# Editing a nanobody against cytochrome c oxidase assembly factor 6

The target was cytochrome c oxidase assembly factor 6 from Trypanosomatidae: MQNAKKREVCYETRDAFHKCLDTLPEDAEKECASQKRLFEQSCPKSWVAYFEKQREREVILQLQVEQYKGR

Starting nanobody, numbered sequentially along the chain: QVQLQESGGGLVAAGGSLRLSCAASGNISSLKWIGWYRQAPGKERELVASILSLGFTNYADSVKGRFTISRDNAKNTVYLAMASLKPEDTAVYYCAALRNLGLVRRLNYDPDLGYWGQGTQVTVSS

A model of the two together, with the target as the first chain:
């Protein structure tokens, strides 16, 4: 239970940070500093690195999907 | 503000090779996504290659196996090595960049969201 709650908070703060980034115009990234801090505090350091890698992988996969669909 | 400047375009025979460069003002490591677009006369701009800050790359099917994107953070430069060039590759090539990965998908449809160079002409003769 308590480990499941800690994981849930980590995932929730990750999603909040990434959603914040997705809604900002270019050059406004610092507007998400509090979300970033909470994410980095709520997740193990190795998981933070893993999720940032996965975020970049997801961008690549979405671009590949857009390439085939946006004909 | 980020300024981008392409170079390395020119006239080349089919089957030939060129290497394009995109020099960035400021620290290129802050750019989360850098891509090469091309636009031929009468056609829509298309993304041909991109590279992310952690090194992941993406290529359009039309250039896979022939084009390679790379970056050199020490030189603040991204490269597009183009091999086995075809007349269909004739276009103005543009370097584009973003600090915010959340905007990458939208950049294909709204160019005002990102930083762009002025373009370099590549012409492949048959």
């Amino acid at each position: 239970m308590q480990n499941a709650k800690k994981r849930e908070v980590c995932y929730e703060t990750r999603d909040a940070f990434h959603k914040c980034l997705d809604t900002l115009p270019e050059d406004a990234e610092k507007e998400c500093a509090s979300q970033k801090r909470l994410f980095e505090q709520s997740c193990p350091k190795s998981w933070v690195a893993y999720f940032e890698k996965q975020r970049e992988r997801e961008v690549i996969l979405q671009l590949q999907v857009e390439q085939y669909k946006g004909r | 503000q980020v300024q981008l400047q392409e170079s390395g375009g020119g006239l080349v025979a089919a089957g030939g090779s060129l290497r394009l460069s995109c020099a960035a003002s400021g620290n290129i490591s802050s750019l989360k996504w850098i891509g090469w677009y091309r636009q031929a006369p009468g056609k829509e701009r298309e993304l041909v290659a991109s590279i992310l800050s952690l090194g992941f790359t993406n290529y359009a099917d039309s250039v896979k196996g022939r084009f390679t994107i790379s970056r050199d953070n020490a030189k603040n430069t991204v490269y597009l090595a183009m091999a086995s060039l075809k007349p269909e590759d004739t276009a103005v090539y543009y370097c584009a960049a973003l600090r915010n990965l959340g905007l990458v998908r939208r950049l294909n449809y709204d160019p005002d969201l990102g930083y762009w160079g002025q373009g370099t002409q590549v012409t492949v003769s048959s």

All structures and binding changes here were computed, not observed in an experiment.

## F56S

F56S was predicted to leave binding about unchanged. In CDR2, F56 had rested against target K53, E56 and R57, whereas serine only grazed the helix. Binder S53 and L54 gained backbone hydrogen bonds to target E56 and K53, respectively, which may have offset the lost ring. The starting design remained the parent sequence.

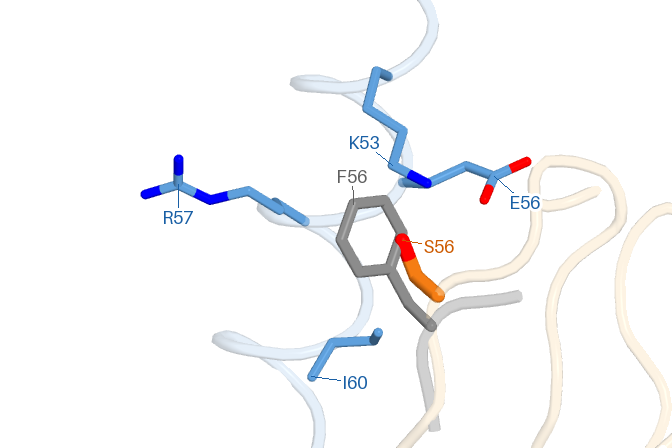
F56S beside target K53, E56, R57 and I60, with the old side chain gray, the new one orange and target residues blue. These views use one predicted model apiece and draw its polar contacts as dashes; the discussion ignores those that don't recur across predictions.

## L113F

On this prediction, L113F made binding weaker, and it was dropped. L113 in CDR3 had only brushed target E26, and the variant could not be placed reliably. That marginal contact did not explain the loss.

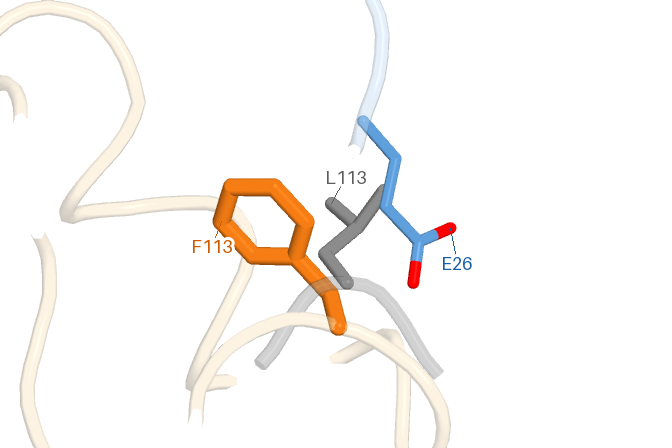
L113F near target E26.

## F56S/T57I/V104A

Relative to the parent sequence, F56S/T57I/V104A strengthened the modelled association. Binder S56 now hydrogen-bonded to target E56 through both backbone and side chain, and the extra backbone bonds from binder S53 and L54 appeared again. Position 57 stayed at the fringe of target I60, while alanine at CDR3 position 104 gave up most of valine's contact with target V59 and L63.

Since F56S alone had been neutral, at least one companion edit probably mattered, but neither was isolated. All three were carried forward.

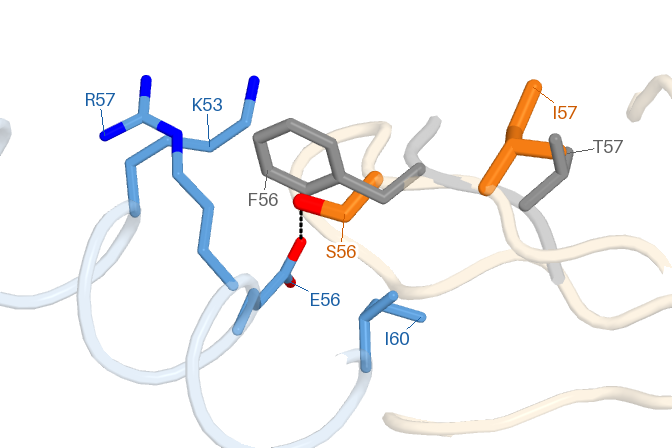
F56S and T57I with target K53, E56, R57 and I60.

## S50Y/N100W/R105S

With S50Y/N100W/R105S, the complex was expected to form far less readily, and the variant was discarded. In CDR3, N100 had hydrogen-bonded to the target's L24–E26 loop and R105 had formed a salt bridge with target E66. S50 in CDR2 had skimmed target I60 and L63. No dependable structure emerged, so lost polar pairings and crowding by the new rings were only possible causes.

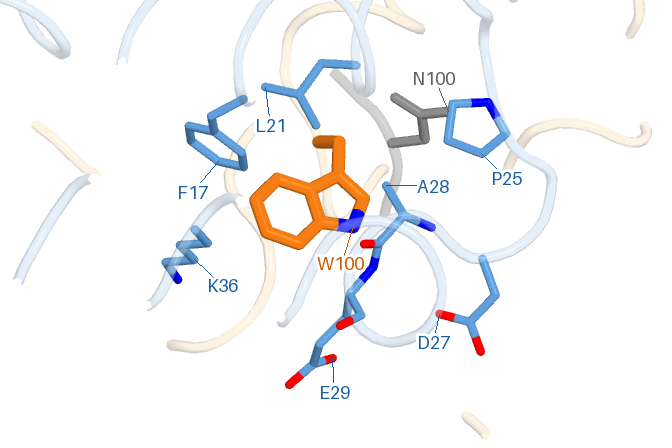
N100W among target residues including L21, P25, D27 and A28.

## L54E/A104V/Y109W

The computed effect of L54E/A104V/Y109W on binding was strongly unfavorable, so the parent sequence stood. L54 in CDR2 had lain across target E52, K53 and E56, Y109 in CDR3 had hydrogen-bonded to target E66, and A104V restored the original valine. A glutamate beside target E52 and E56 could have been repelled, but the variant's placement was uncertain and the edits could not be separated.

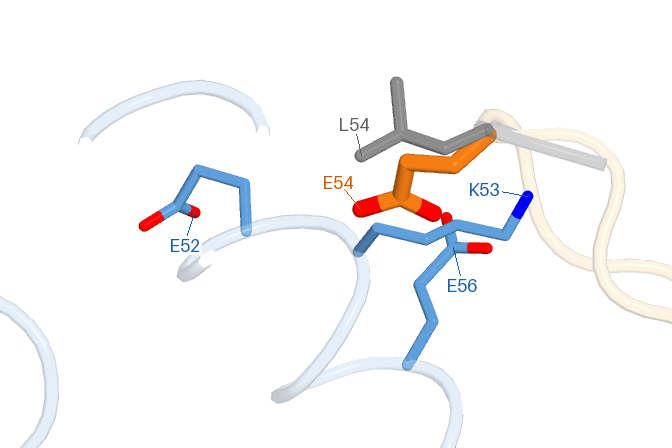
L54E, laid onto the earlier design's pose, with target E52, K53 and E56.

## N58L

When it came to N58L, predicted binding stayed about where it was. This CDR2 asparagine had touched target I60 and hydrogen-bonded to Q64. Leucine lost the bond but spread over target I60, L63 and Q64, plausibly an even trade of polar for nonpolar contact. It was not kept.

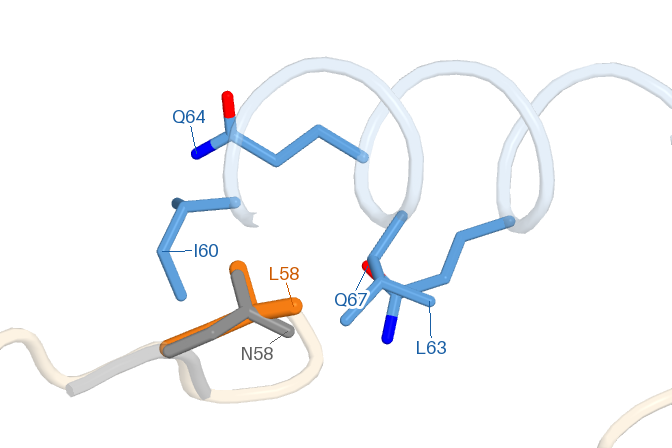
N58L with target I60, L63, Q64 and Q67.

## N58Y

N58Y was predicted to strengthen binding, and it joined the parent sequence. Like leucine, tyrosine covered target I60, L63 and Q64, but it also hydrogen-bonded to target Q67, as did the backbone of binder framework residue D61. That extra polar reach probably set it apart from leucine. The gain came despite binder R99 losing its contacts with target E26 and D27.

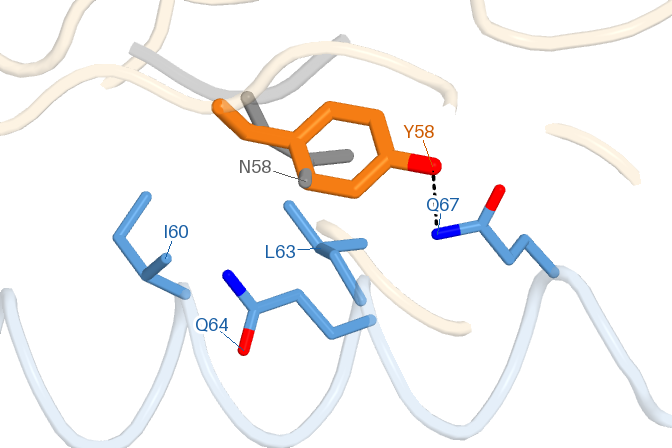
N58Y with target I60, L63, Q64 and Q67.

## S56F/I57T/Y109N

By the calculation, S56F/I57T/Y109N made binding weaker, and it was set aside. The restored phenylalanine leaned on target K53, E56 and R57, but serine's hydrogen bonds to E56 disappeared, along with backbone bonds from binder S53 and L54. Binder N109 also failed to hold target E66 as tyrosine had. Either loss could have contributed.

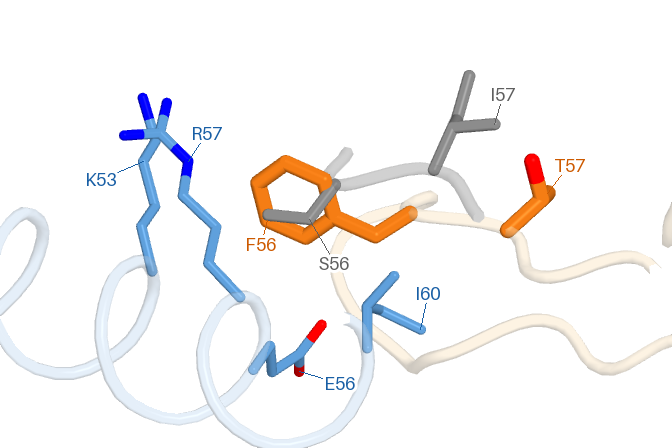
S56F and I57T with target K53, E56, R57 and I60.

## L54N

Compared with the parent sequence, L54N greatly weakened the predicted association and was rejected. Leucine had lain against target E52, K53 and E56 while its backbone bonded to K53 and E56. The asparagine variant had no trustworthy placement.

Charged side chains have nonpolar stems, and my reading is that leucine covered these in a way a polar residue could not. That also fitted the earlier variant containing L54E.

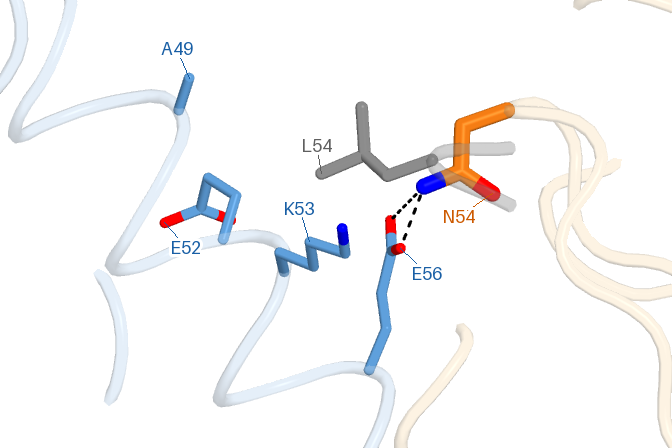
L54N with target A49, E52, K53 and E56.

## I57K

After I57K, the complex was expected to form about as readily. Both side chains merely skirted target I60, which suggested that this CDR2 position was peripheral enough to tolerate a charge. Isoleucine stayed.

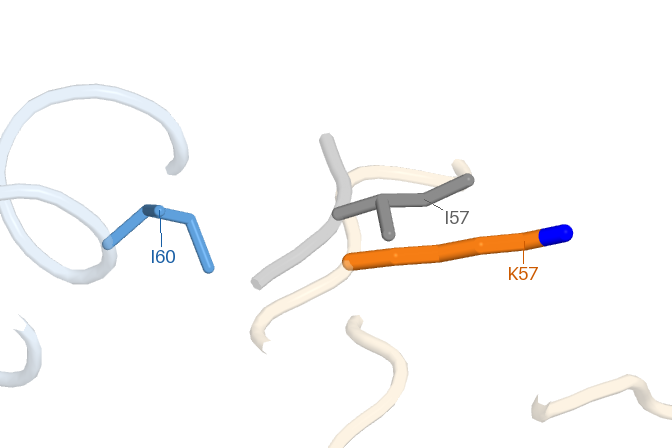
I57K near target I60.

## G55D

The modelled effect of G55D on binding was essentially null, and glycine was retained. Both residues made only glancing contact with target K53 and E56, so the added carboxylate probably sat too far out from the interface to matter.

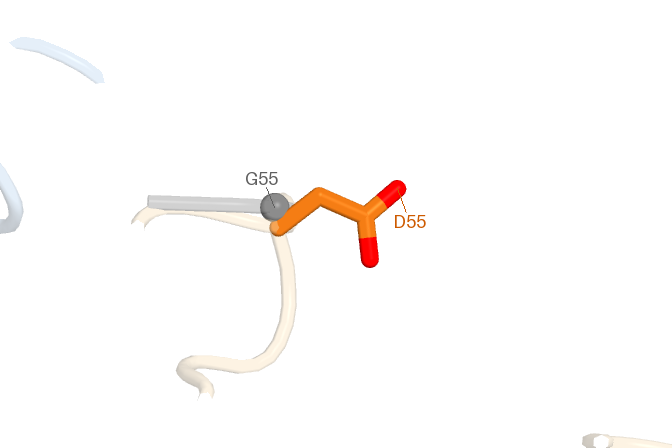
G55D, with no target residue close enough to be drawn.

## S53G

As for S53G, predicted binding got better, and the edit was adopted. Glycine lost serine's side-chain hydrogen bond to target E56 but kept the backbone one. Elsewhere, binder W33 met target L63 and binder L98 and R99 engaged target E26, while some other nonpolar contacts lapsed. Glycine may have let CDR2 settle differently, though the local contacts alone did not explain the gain.

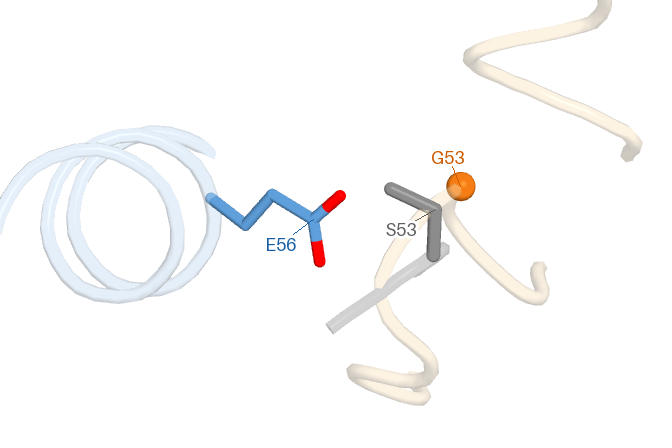
S53G beside target E56.

## I57M/Y58L/L113I

I57M/Y58L/L113I was predicted to weaken binding and was not carried forward. Binder L58 still covered target I60, L63 and Q64, but tyrosine's bond to target Q67 was gone, as was binder D61's hold on that residue. Binder positions 57 and 113 had little contact before or after. I suspect the missing tyrosine, although this variant did not isolate it.

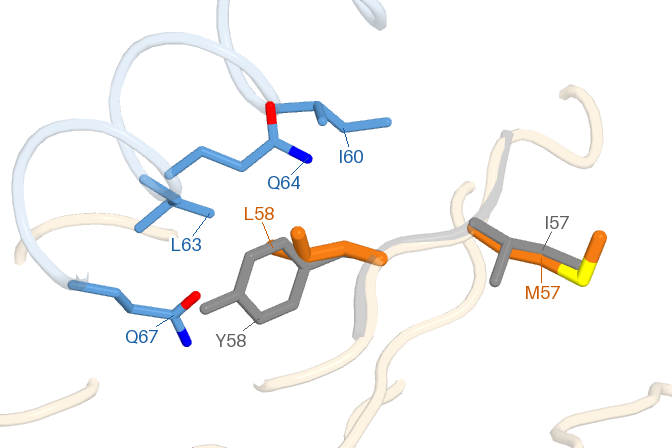
Y58L and I57M with target I60, L63, Q64 and Q67.

## N100Y

On this prediction, N100Y made binding weaker, so asparagine stayed. Binder N100 had hydrogen-bonded to the backbone of target L21 and L24, and through its own backbone to E26. Tyrosine sat against target L21 and A28 without those bonds. New contacts, including a salt bridge from binder R99 to target E29, apparently did not make up for a small amide suited to exposed backbone.

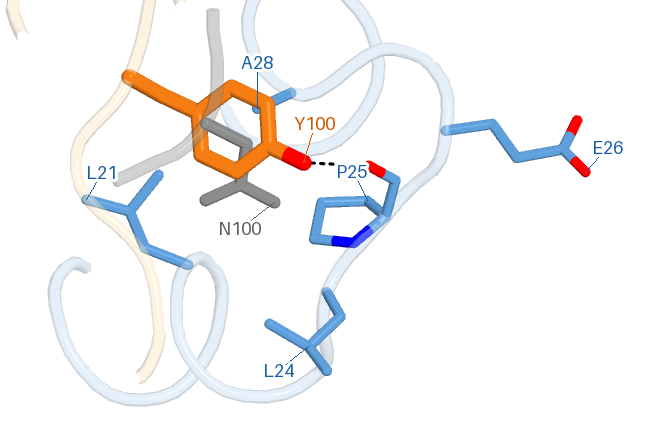
N100Y with target L21, L24, P25, E26 and A28.

## Y58V

Relative to the parent sequence, Y58V weakened the computed association and was dropped. Of tyrosine's partners, valine reached only target I60. In the binder framework, L47 also lost target L63 and D61 lost target Q67. Valine was probably too short to span this patch, and it had no hydroxyl to offer.

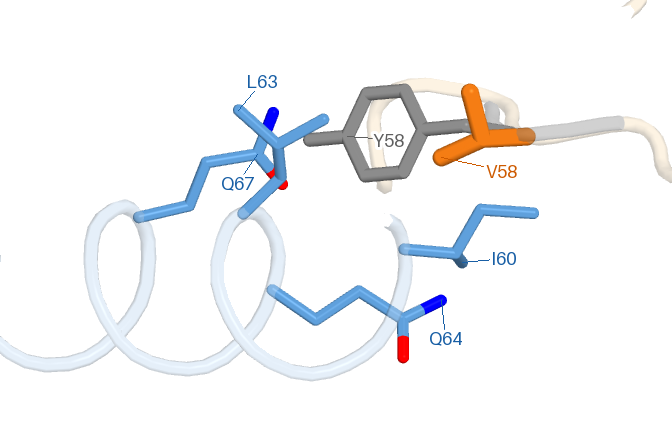
Y58V with target I60, L63, Q64 and Q67.

## L103A

With L103A, the complex was expected to form more readily, and this variant became the parent sequence. The CDR3 leucine had pressed against target E26, whereas alanine just brushed target L24. Binder N100 gained contact with target L21, while binder L98 and R99 lost contacts at target E26 and D27. Removing a greasy side chain from beside an acidic residue may have let the loop sit more comfortably.

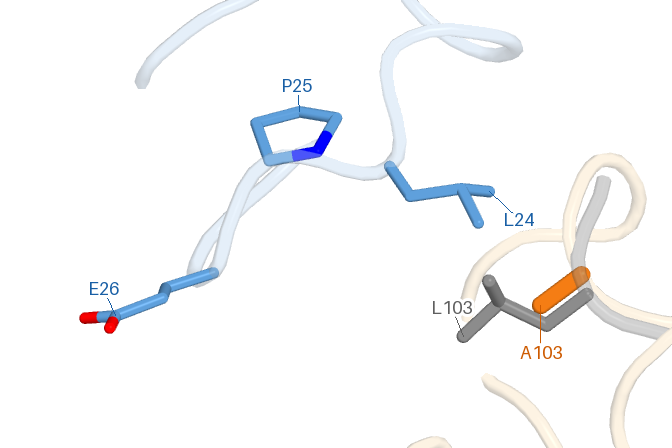
L103A with target L24, P25 and E26.

## G53P/S56I/N100I

The predicted effect of G53P/S56I/N100I was strongly unfavorable, and none of it was kept. Binder G53 and S56 had hydrogen-bonded to target E56, and binder N100 to the backbone of target L21. Isoleucine side chains cannot form such bonds, and proline restricts the backbone and lacks its NH. Any of these could have hurt, but the variant's binding geometry was unresolved.

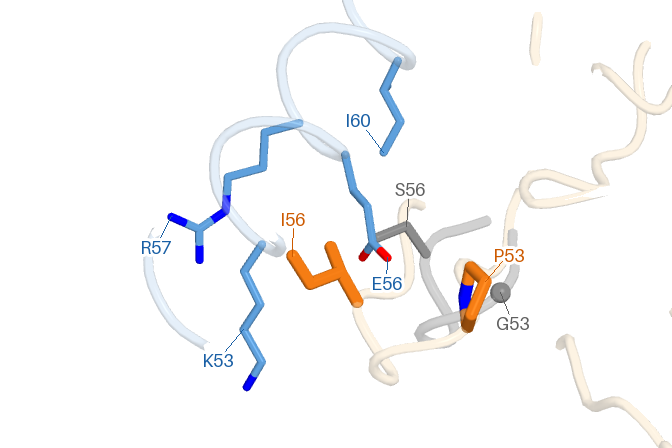
S56I and G53P with target K53, E56, R57 and I60.

## G102S

For G102S, modelled binding stayed roughly where it was. This CDR3 glycine had made only faint contacts, while serine nestled against target L21 and D22 and hydrogen-bonded to D22 and R55. However, binder Y58 lost target I60 and binder R105 lost its salt bridge to target E66, perhaps cancelling the benefit. Glycine was retained.

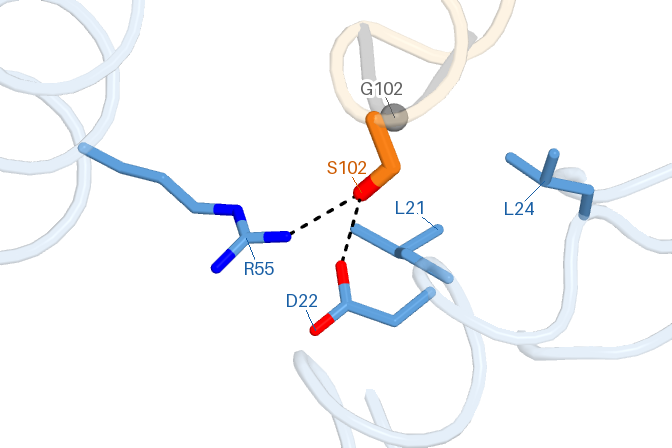
G102S with target L21, D22, L24 and R55.

## The resulting design

The best design carried S53G/F56S/T57I/N58Y/L103A/V104A. It was predicted to bind far better than the start, with a confidently modelled interface.

Final sequence: QVQLQESGGGLVAAGGSLRLSCAASGNISSLKWIGWYRQAPGKERELVASILGLGSIYYADSVKGRFTISRDNAKNTVYLAMASLKPEDTAVYYCAALRNLGAARRLNYDPDLGYWGQGTQVTVSS

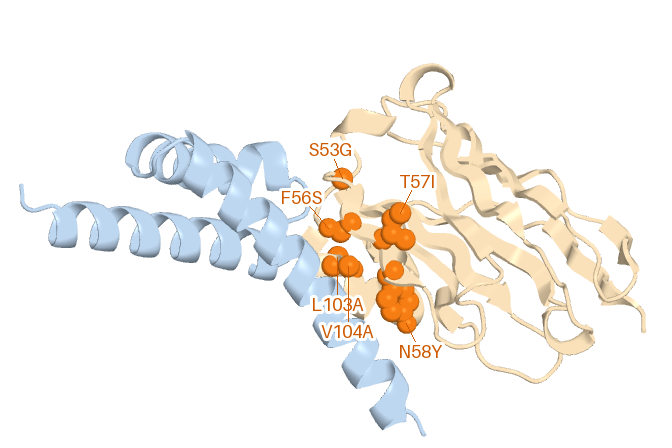
The whole final complex, with the target pale blue, the binder pale orange and side chains that differ from the start as orange spheres.

## What this target wants from a binder

Along the target helix, the predictions favored a CDR2 with nonpolar L54 over target E52, K53 and E56, and small residues, G53 and S56, hydrogen-bonding to E56. Serine's support came only in combination with other edits. At binder position 58 they favored tyrosine, which covered target I60, L63 and Q64 and reached Q67. Binder W33, L47, L52 and D61 completed this face.

In CDR3, they favored a small amide at 100 for the backbone of target L21, and alanine over leucine at 103. Binder L101 lay against target R55, E56 and V59, and binder R105 paired with target E66, though neither was edited alone.

The predictions argued against a polar residue at binder position 54, valine at 58, and aromatic rings at 100 or 113. Adding charge at 55 or 57 brought no predicted gain.